Side-chain requirements of a minibinder against a Rathayibacter PadR domain

The surface covered by the binder combined exposed aromatic and aliphatic side chains, carried on helices, with basic side chains on neighbouring strands and loops. It belonged to the transcription regulator PadR N-terminal domain-containing protein from Rathayibacter, and the binder was a helical miniprotein of 77 residues.

Target sequence: MTPPLPPTAFWILTVLSRGRRHGYAILAEARELSSGDAVLKVPTLYSALERLTADGLVAVDGEEVSDGRLRRFFRLTGAGGKALATELARLQVMVEQGSAALRERPEGVVA

Starting binder sequence: SIAEIARFLENPEELSADDLIEIFVELMMAVLEGEKYKKSTADLAISRLRRGFKHHGLEAEYQDLYEDFKEAVAAKQ

Structure prediction before any mutation:
Amino acid sequence: MTPPLPPTAFWILTVLSRGRRHGYAILAEARELSSGDAVLKVPTLYSALERLTADGLVAVDGEEVSDGRLRRFFRLTGAGGKALATELARLQVMVEQGSAALRERPEGVVA
Amino acid sequence: SIAEIARFLENPEELSADDLIEIFVELMMAVLEGEKYKKSTADLAISRLRRGFKHHGLEAEYQDLYEDFKEAVAAKQ
């Protein structure tokens, strides 16, 4: 059984599934998409990107000059997309089972 | 590089808030990657970043990123 993605990795891969991003954009969008649960300090972002790149789930996608400034971009790899999809399937089962259990409580919690 | 990053900060009040934030993040990533630098160069870059953030009224955001910068420096010392 493949281990679950750490939350930091999950949000980075989710951001990059929307398109290539430079480092600040990853940090900002992860925070927004997670409703503040993935508040990434810059050192934490760096360590996660380094690990995801070493694992082949993310790749450096070149550098571009924009507004006179060089920006390094990251992209999701095919393996990264597959890893995210596998994790989403796991989470879907958890949501289905947890929701069903909550609805069946004798005290009448209705979702 | 850190020297290239400092060059973009020569006139920090001319930079947008988004540019300042991105440059601060790139500075921290260079430190985390282990690039060698003089403390005086880093101090100058930080002083210029603070000026730019102050120009935009973003002193609280500067402080949050500065705490991250201190952590990045500590990780490599």
């Amino acid at each position: 059984m493949t281990p679950p993605l750490p939350p930091t990795a999950f949000w980075i891969l989710t951001v990059l599934s929307r398109g290539r991003r430079h480092g600040y954009a990853i940090l900002a969008e992860a925070r927004e998409l997670s409703s503040g649960d993935a508040v990434l300090k810059v050192p934490t972002l760096y360590s996660a990107l380094e690990r995801l790149t070493a694992d082949g789930l993310v790749a450096v996608d070149g550098e571009e000059v924009s507004d006179g400034r060089l920006r390094r971009f990251f992209r999701l790899t095919g393996a990264g997309g597959k890893a995210l999809a596998t994790e989403l399937a796991r989470l879907q089962v958890m949501v289905e089972q947890g929701s069903a259990a909550l609805r069946e409580r004798p005290e009448g919690v209705v979702a | 590089s850190i020297a290239e990053i400092a060059r973009f900060l020569e006139n920090p009040e001319e930079l947008s808030a988004d540019d300042l934030i991105e440059i601060f993040v790139e500075l921290m990533m260079a430190v985390l990657e282990g690039e060698k630098y003089k403390k005086s160069t880093a101090d100058l870059a930080i002083s210029r970043l603070r000026r730019g953030f102050k120009h935009h009224g973003l002193e609280a955001e500067y402080q949050d990123l500065y705490e991250d910068f201190k952590e990045a420096v500590a990780a490599k010392q």

The binder's second helix lay across target Tyr24, Val42, Pro43 and Tyr46, and its glutamates paired with target Arg69, Arg71 and Arg72. The first helix reached target Gly68 and Arg69, while the fourth met the target from Lys41 to Pro43. Every structure and effect reported here was computed by a predictive model, not measured. Each round mutated the best design so far, called the baseline, and was judged against it.

1. All told, the I21F variant was predicted to bind the target far more strongly than the starting design. Ile21, on the binder's second helix, had rested against target Tyr24, and phenylalanine kept that partner, probably offering the tyrosine ring a broader face. Nearby, binder Glu22 gained a hydrogen bond to target His22, and binder Val25 came into contact with target Gly23. The variant became the baseline.

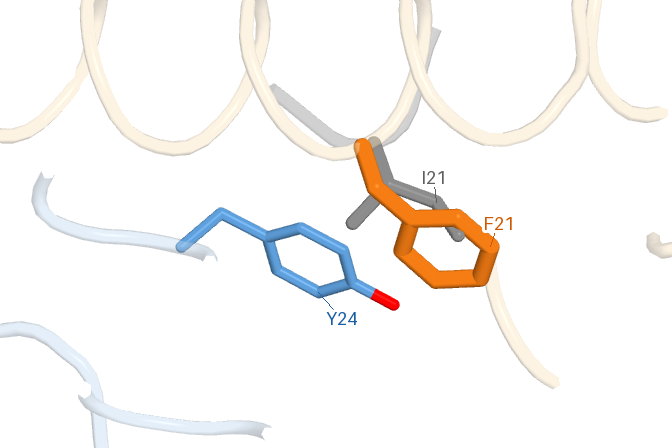
The I21F mutation beside target Tyr24, with the old side chain in gray, the new one in orange and the target in blue. Here and below, any dashes link polar atoms that lie close in one sampled model; only those that persist from model to model count as bonds in the text.

2. For the E4Q variant, predicted binding to the target deteriorated. Neither glutamate nor glutamine at this position on the first helix made a lasting contact with the target. The mutation removed a negative charge from a binder facing a basic surface, but the contacts themselves did not explain the decline. The baseline was kept.

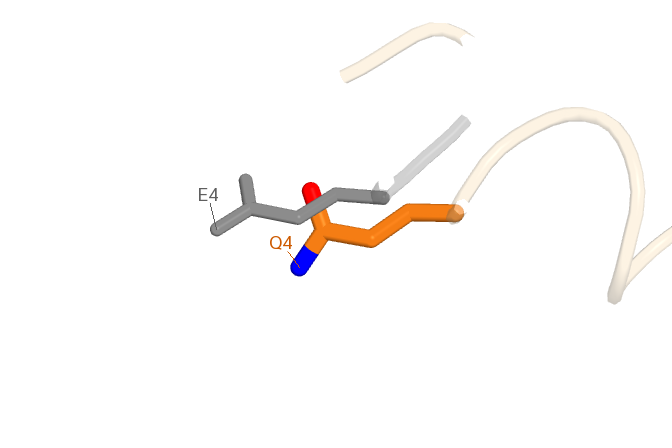
The E4Q mutation, with no target residue near enough to be drawn.

3. In the case of E33P, the computed verdict on binding was strongly unfavorable. Binder Glu33 had lain against target Tyr46 and formed a salt bridge with target Arg72, whereas the proline variant could not be placed reliably on the target. Proline carries no charge and lacks the backbone amide hydrogen that a helix uses, so it may have both removed the ion pair and distorted the second helix. Glu33 stayed.

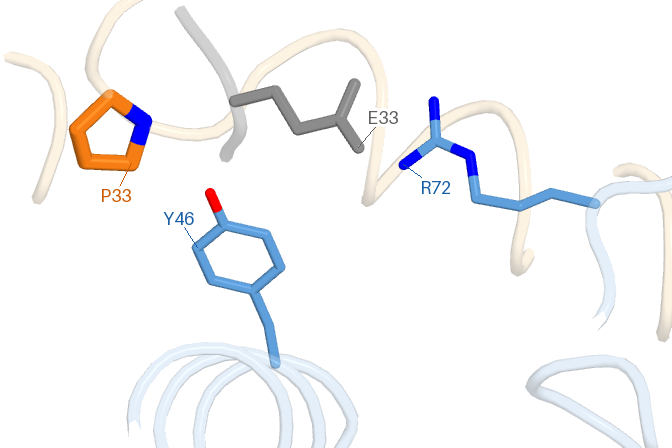
The E33P variant laid onto the earlier design's pose, with target Tyr46 and Arg72.

4. With M28W present, the binder's hold on the target was predicted to loosen greatly. Met28, on the second helix, had touched target Val42, and with tryptophan there no dependable arrangement of the complex emerged. The rigid indole was probably too large for a space that had accepted a slender, flexible methionine. The mutation was discarded.

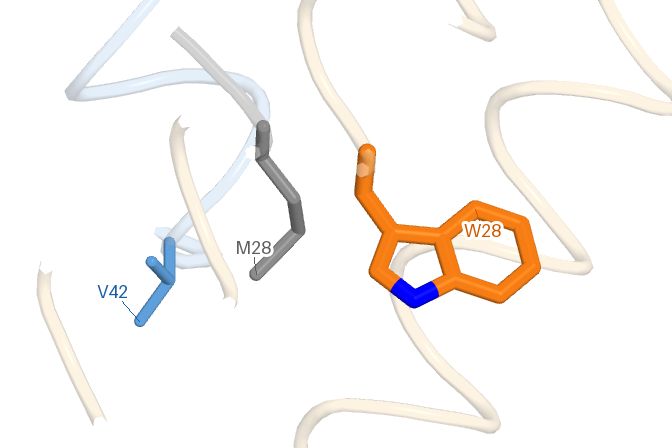
The M28W mutation next to target Val42.

5. Modelled binding after E33K and E71Y together was far worse than that of the baseline. Binder Lys33 still lay on target Tyr46, but put a positive charge beside target Arg72 where there had been a salt bridge. On the fourth helix, Tyr71 kept the contact with target Pro43 and lost the pairing with target Lys41. Binder Phe8 gained a contact with target Asp67, while binder Glu22 lost its hydrogen bond to target His22. The loss of both ion pairs was a plausible cause, though the share of each mutation was unknown. Neither was retained.

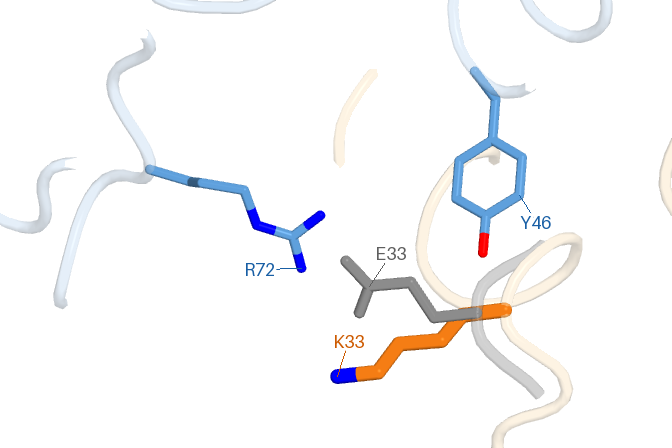
The E33K mutation with target Tyr46 and Arg72.

6. Overall, the L32Q variant was predicted to bind much more weakly. Leu32, on the second helix, had covered target Pro43 and Tyr46, and the glutamine variant had no well-defined position on the target. Glutamine is of broadly similar size, which suggested that its polar amide was a poor match for those two rings. The baseline kept leucine.

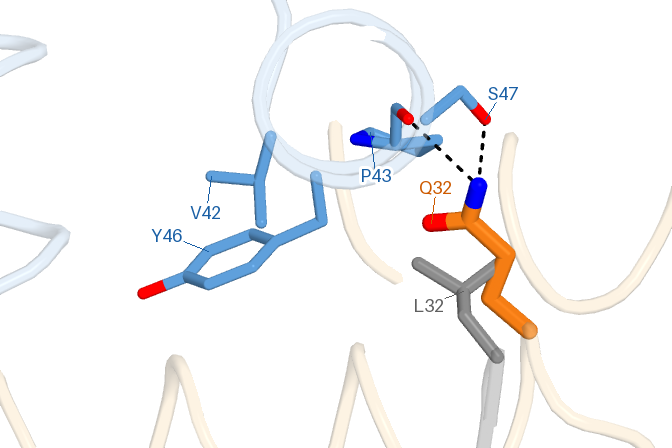
The L32Q mutation among target Val42, Pro43, Tyr46 and Ser47.

7. For the E33W variant, computed binding fell sharply. Tryptophan spread over target Tyr46, Arg72 and Phe74, but could not form the glutamate's salt bridge. Binder Met29 gained a contact with target Val42, and binder Leu32 a backbone hydrogen bond to target Tyr46. Against this, binder Glu22 lost its hydrogen bond to target His22, and binder Val25 and Asp68 no longer pressed against target Gly23 and Val42, respectively. Extra aromatic surface apparently did not compensate for the missing charge and the shifted contacts, and the mutation was dropped.

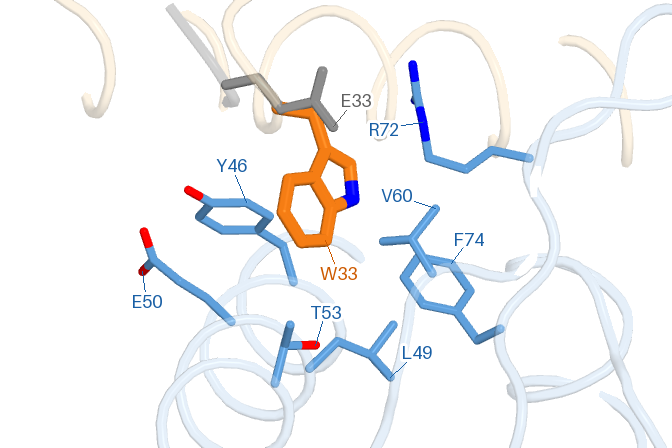
The E33W mutation with surrounding target residues, including Tyr46, Arg72 and Phe74.

8. For L32V combined with E71Y, the predicted verdict on binding was heavily unfavorable. In the baseline, binder Leu32 had met target Pro43 and Tyr46, and binder Glu71 had met target Lys41 and Pro43. The variant's placement was too uncertain for new contacts to be read. Valine is shorter than leucine and less suited to a helix, and tyrosine lacks the charge to pair with lysine, so either mutation could have been responsible. Both were set aside.

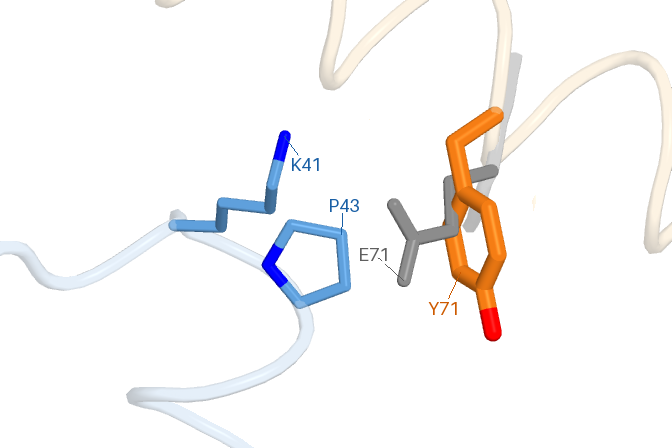
The E71Y mutation near target Lys41 and Pro43.

9. Once E33R and E71D were present, the binder's modelled grip slackened markedly. Binder Arg33 touched target Tyr46 and Arg72, but brought like charges together. Binder Asp71, one methylene shorter than glutamate, no longer reached target Lys41 or Pro43 consistently. The contacts with target His22 and Gly23 gained in round 1 also disappeared. Repulsion at one site and insufficient reach at the other may both have contributed, and the baseline was unchanged.

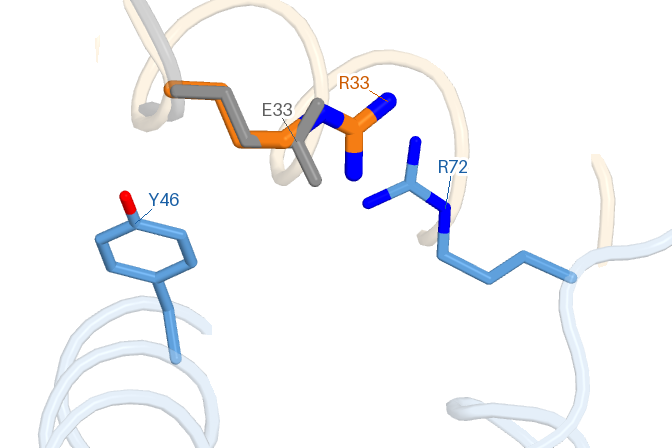
The E33R mutation alongside target Tyr46 and Arg72.

10. Predicted binding after F8E was worse than that of the baseline. Phe8, on the first helix, had lain over target Gly68 and Arg69. Glutamate stayed against the arginine and formed a salt bridge with it, but left the glycine, while binder Glu26 gained a contact with target Arg71. The ring's coverage of the strand seemed to be worth more than another ion pair, perhaps because exposed charges are already well solvated by water. Phe8 was retained.

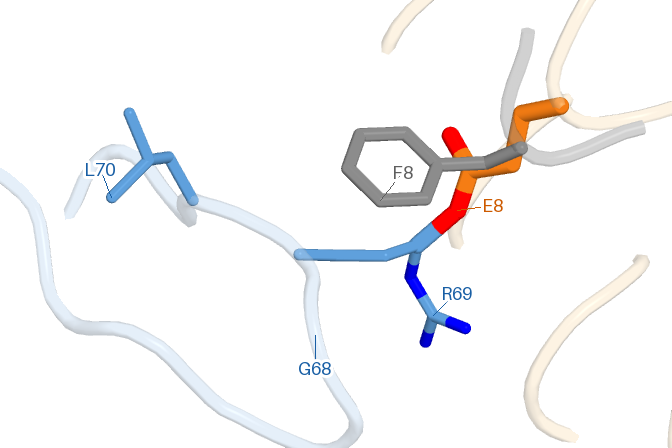
The F8E mutation beside target Gly68, Arg69 and Leu70.

11. In sum, the D68V variant was expected to bind the target far more weakly. Asp68, on the binder's fourth helix, had fitted against target Lys41, Val42 and Pro43, with a salt bridge to the lysine and a hydrogen bond to the valine's backbone. The variant yielded no trustworthy model of the complex. A valine side chain can make neither polar interaction, which probably deprived this helix of an anchor. The mutation was not carried forward.

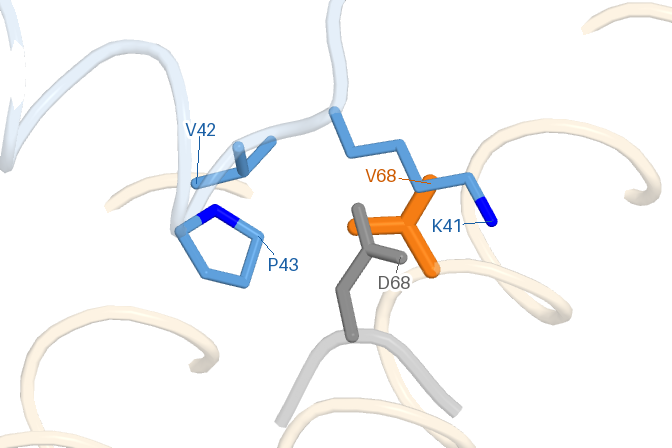
The D68V mutation with target Lys41, Val42 and Pro43.

12. For the L65V variant, modelled binding worsened greatly. Leu65, also on the fourth helix, had only grazed target Val42, and valine made no persistent contact. Binder Val25 and Asp68 also lost their packing against target Gly23 and Val42, respectively. So marginal a direct contact hardly explained the size of the effect, and leucine may instead have helped to hold the binder's own helices in place. It remained in the baseline.

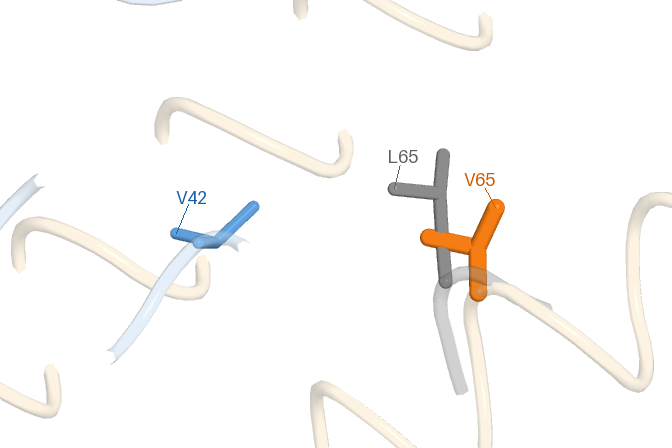
The L65V mutation near target Val42.

13. Turning to M28I, the computed verdict on binding was favorable. Isoleucine sat against target Val42 just as methionine had, so the pattern of contacts did not account for the gain. A compact side chain with fewer rotatable bonds may have fitted the valine more snugly or given up less freedom on binding. The variant, carrying I21F and M28I, became the baseline.

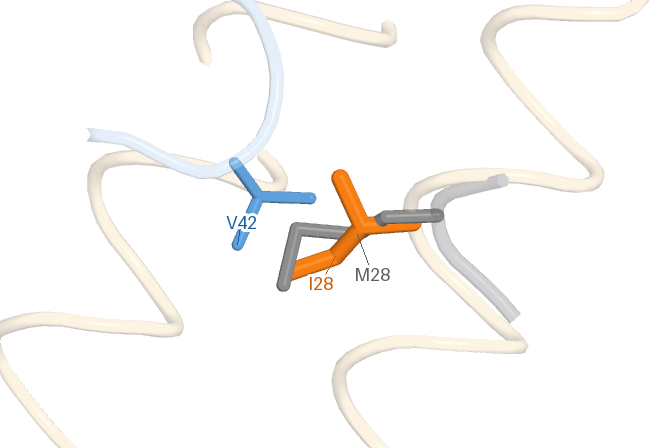
The M28I mutation beside target Val42.

14. With F8Y and D68S in place, the binder's hold was predicted to weaken greatly. Binder Tyr8 preserved the ring's contacts with target Gly68 and Arg69 and added hydrogen bonds to their backbone. Binder Ser68, however, touched only target Pro43, giving up target Lys41 and Val42, including the backbone hydrogen bond. Binder Glu71 lost its salt bridge to target Lys41, and binder Val25 left target Gly23. Round 11 made D68S the likelier cause, but neither mutation was tested alone, and neither was kept.

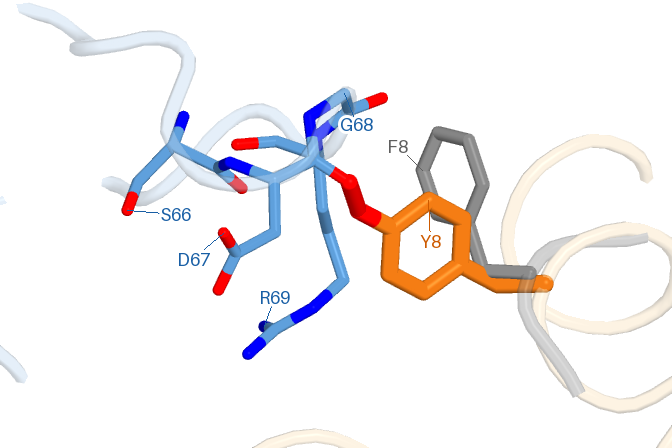
The F8Y mutation with target Ser66, Asp67, Gly68 and Arg69.

15. Computed binding after E4Q and E26D was better than that of the baseline. Binder position 4 again had no stable partner on the target. On the second helix, Glu26 had only brushed target Arg72, whereas the shorter Asp26 settled against target His22 and formed a hydrogen bond with it. Binder Val25 lost its contact with target Gly23. Because E4Q alone had been unfavorable on an earlier baseline, the aspartate was the more plausible source of the gain, although it was never tested by itself. Both mutations entered the baseline.

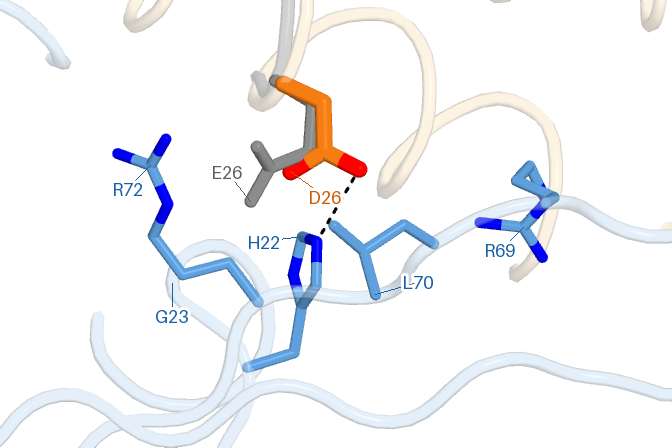
The E26D mutation among target His22, Gly23, Arg69, Leu70 and Arg72.

16. All told, the I28F variant was predicted to bind far more weakly. Binder Ile28 had rested on target Val42, and with phenylalanine the binder's position became uncertain. Together with the tryptophan of round 4, this suggested that the site had room for an aliphatic side chain but not for an aromatic ring. Isoleucine was retained.

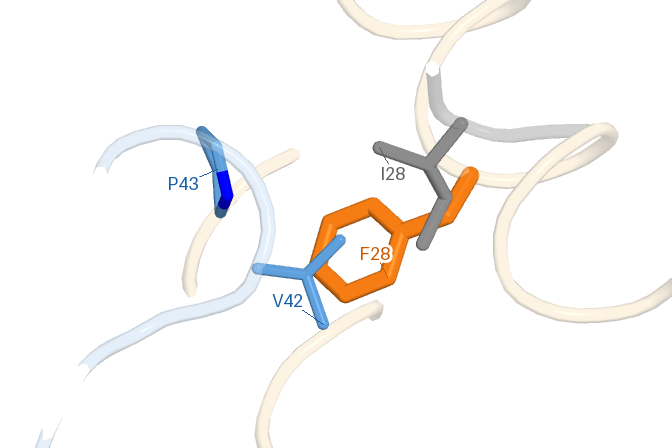
The I28F mutation next to target Val42 and Pro43.

The best design overall was the baseline established in round 15, which carried E4Q, I21F, E26D and M28I. It was predicted to bind far better than the starting design, and its interface was modelled with confidence.

Final binder sequence: SIAQIARFLENPEELSADDLFEIFVDLIMAVLEGEKYKKSTADLAISRLRRGFKHHGLEAEYQDLYEDFKEAVAAKQ

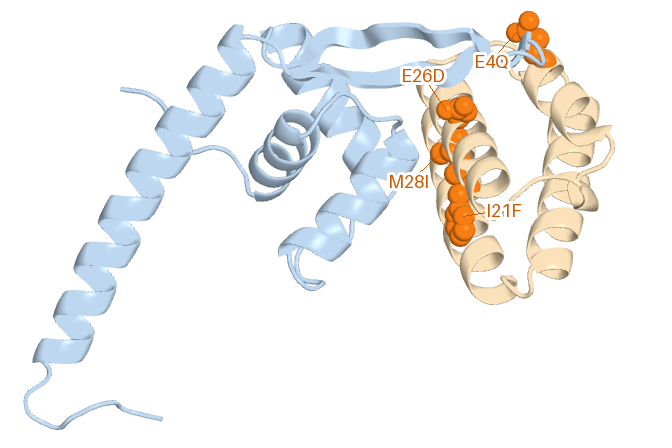
The whole final complex, with the target in pale blue, the binder in pale orange and the side chains that differ from the start as orange spheres.

The predictions favored a second helix whose hydrophobic side chains matched their partners in size: phenylalanine at binder position 21 against target Tyr24, isoleucine at 28 against target Val42, and leucine at 32 across target Pro43 and Tyr46. Binder Val25 and Met29 completed this face but were not varied. On the flanking helices, the predictions preferred phenylalanine at position 8, over target Gly68 and Arg69, and leucine at 65.

Around these residues, they favored acidic side chains of suitable length: binder Glu33 for target Arg72, binder Asp68 for target Lys41 and the Val42 backbone and, on the evidence of paired mutations only, binder Asp26 for target His22 and binder Glu71 for target Lys41. Binder Asp19 and Glu22, both untested, paired with target Arg69, and the latter also with target Arg71. The changes to avoid, as predicted, were aromatic rings at binder position 28, a polar amide at 32, proline, tryptophan or probably a positive charge at 33, and valine at 65 or 68.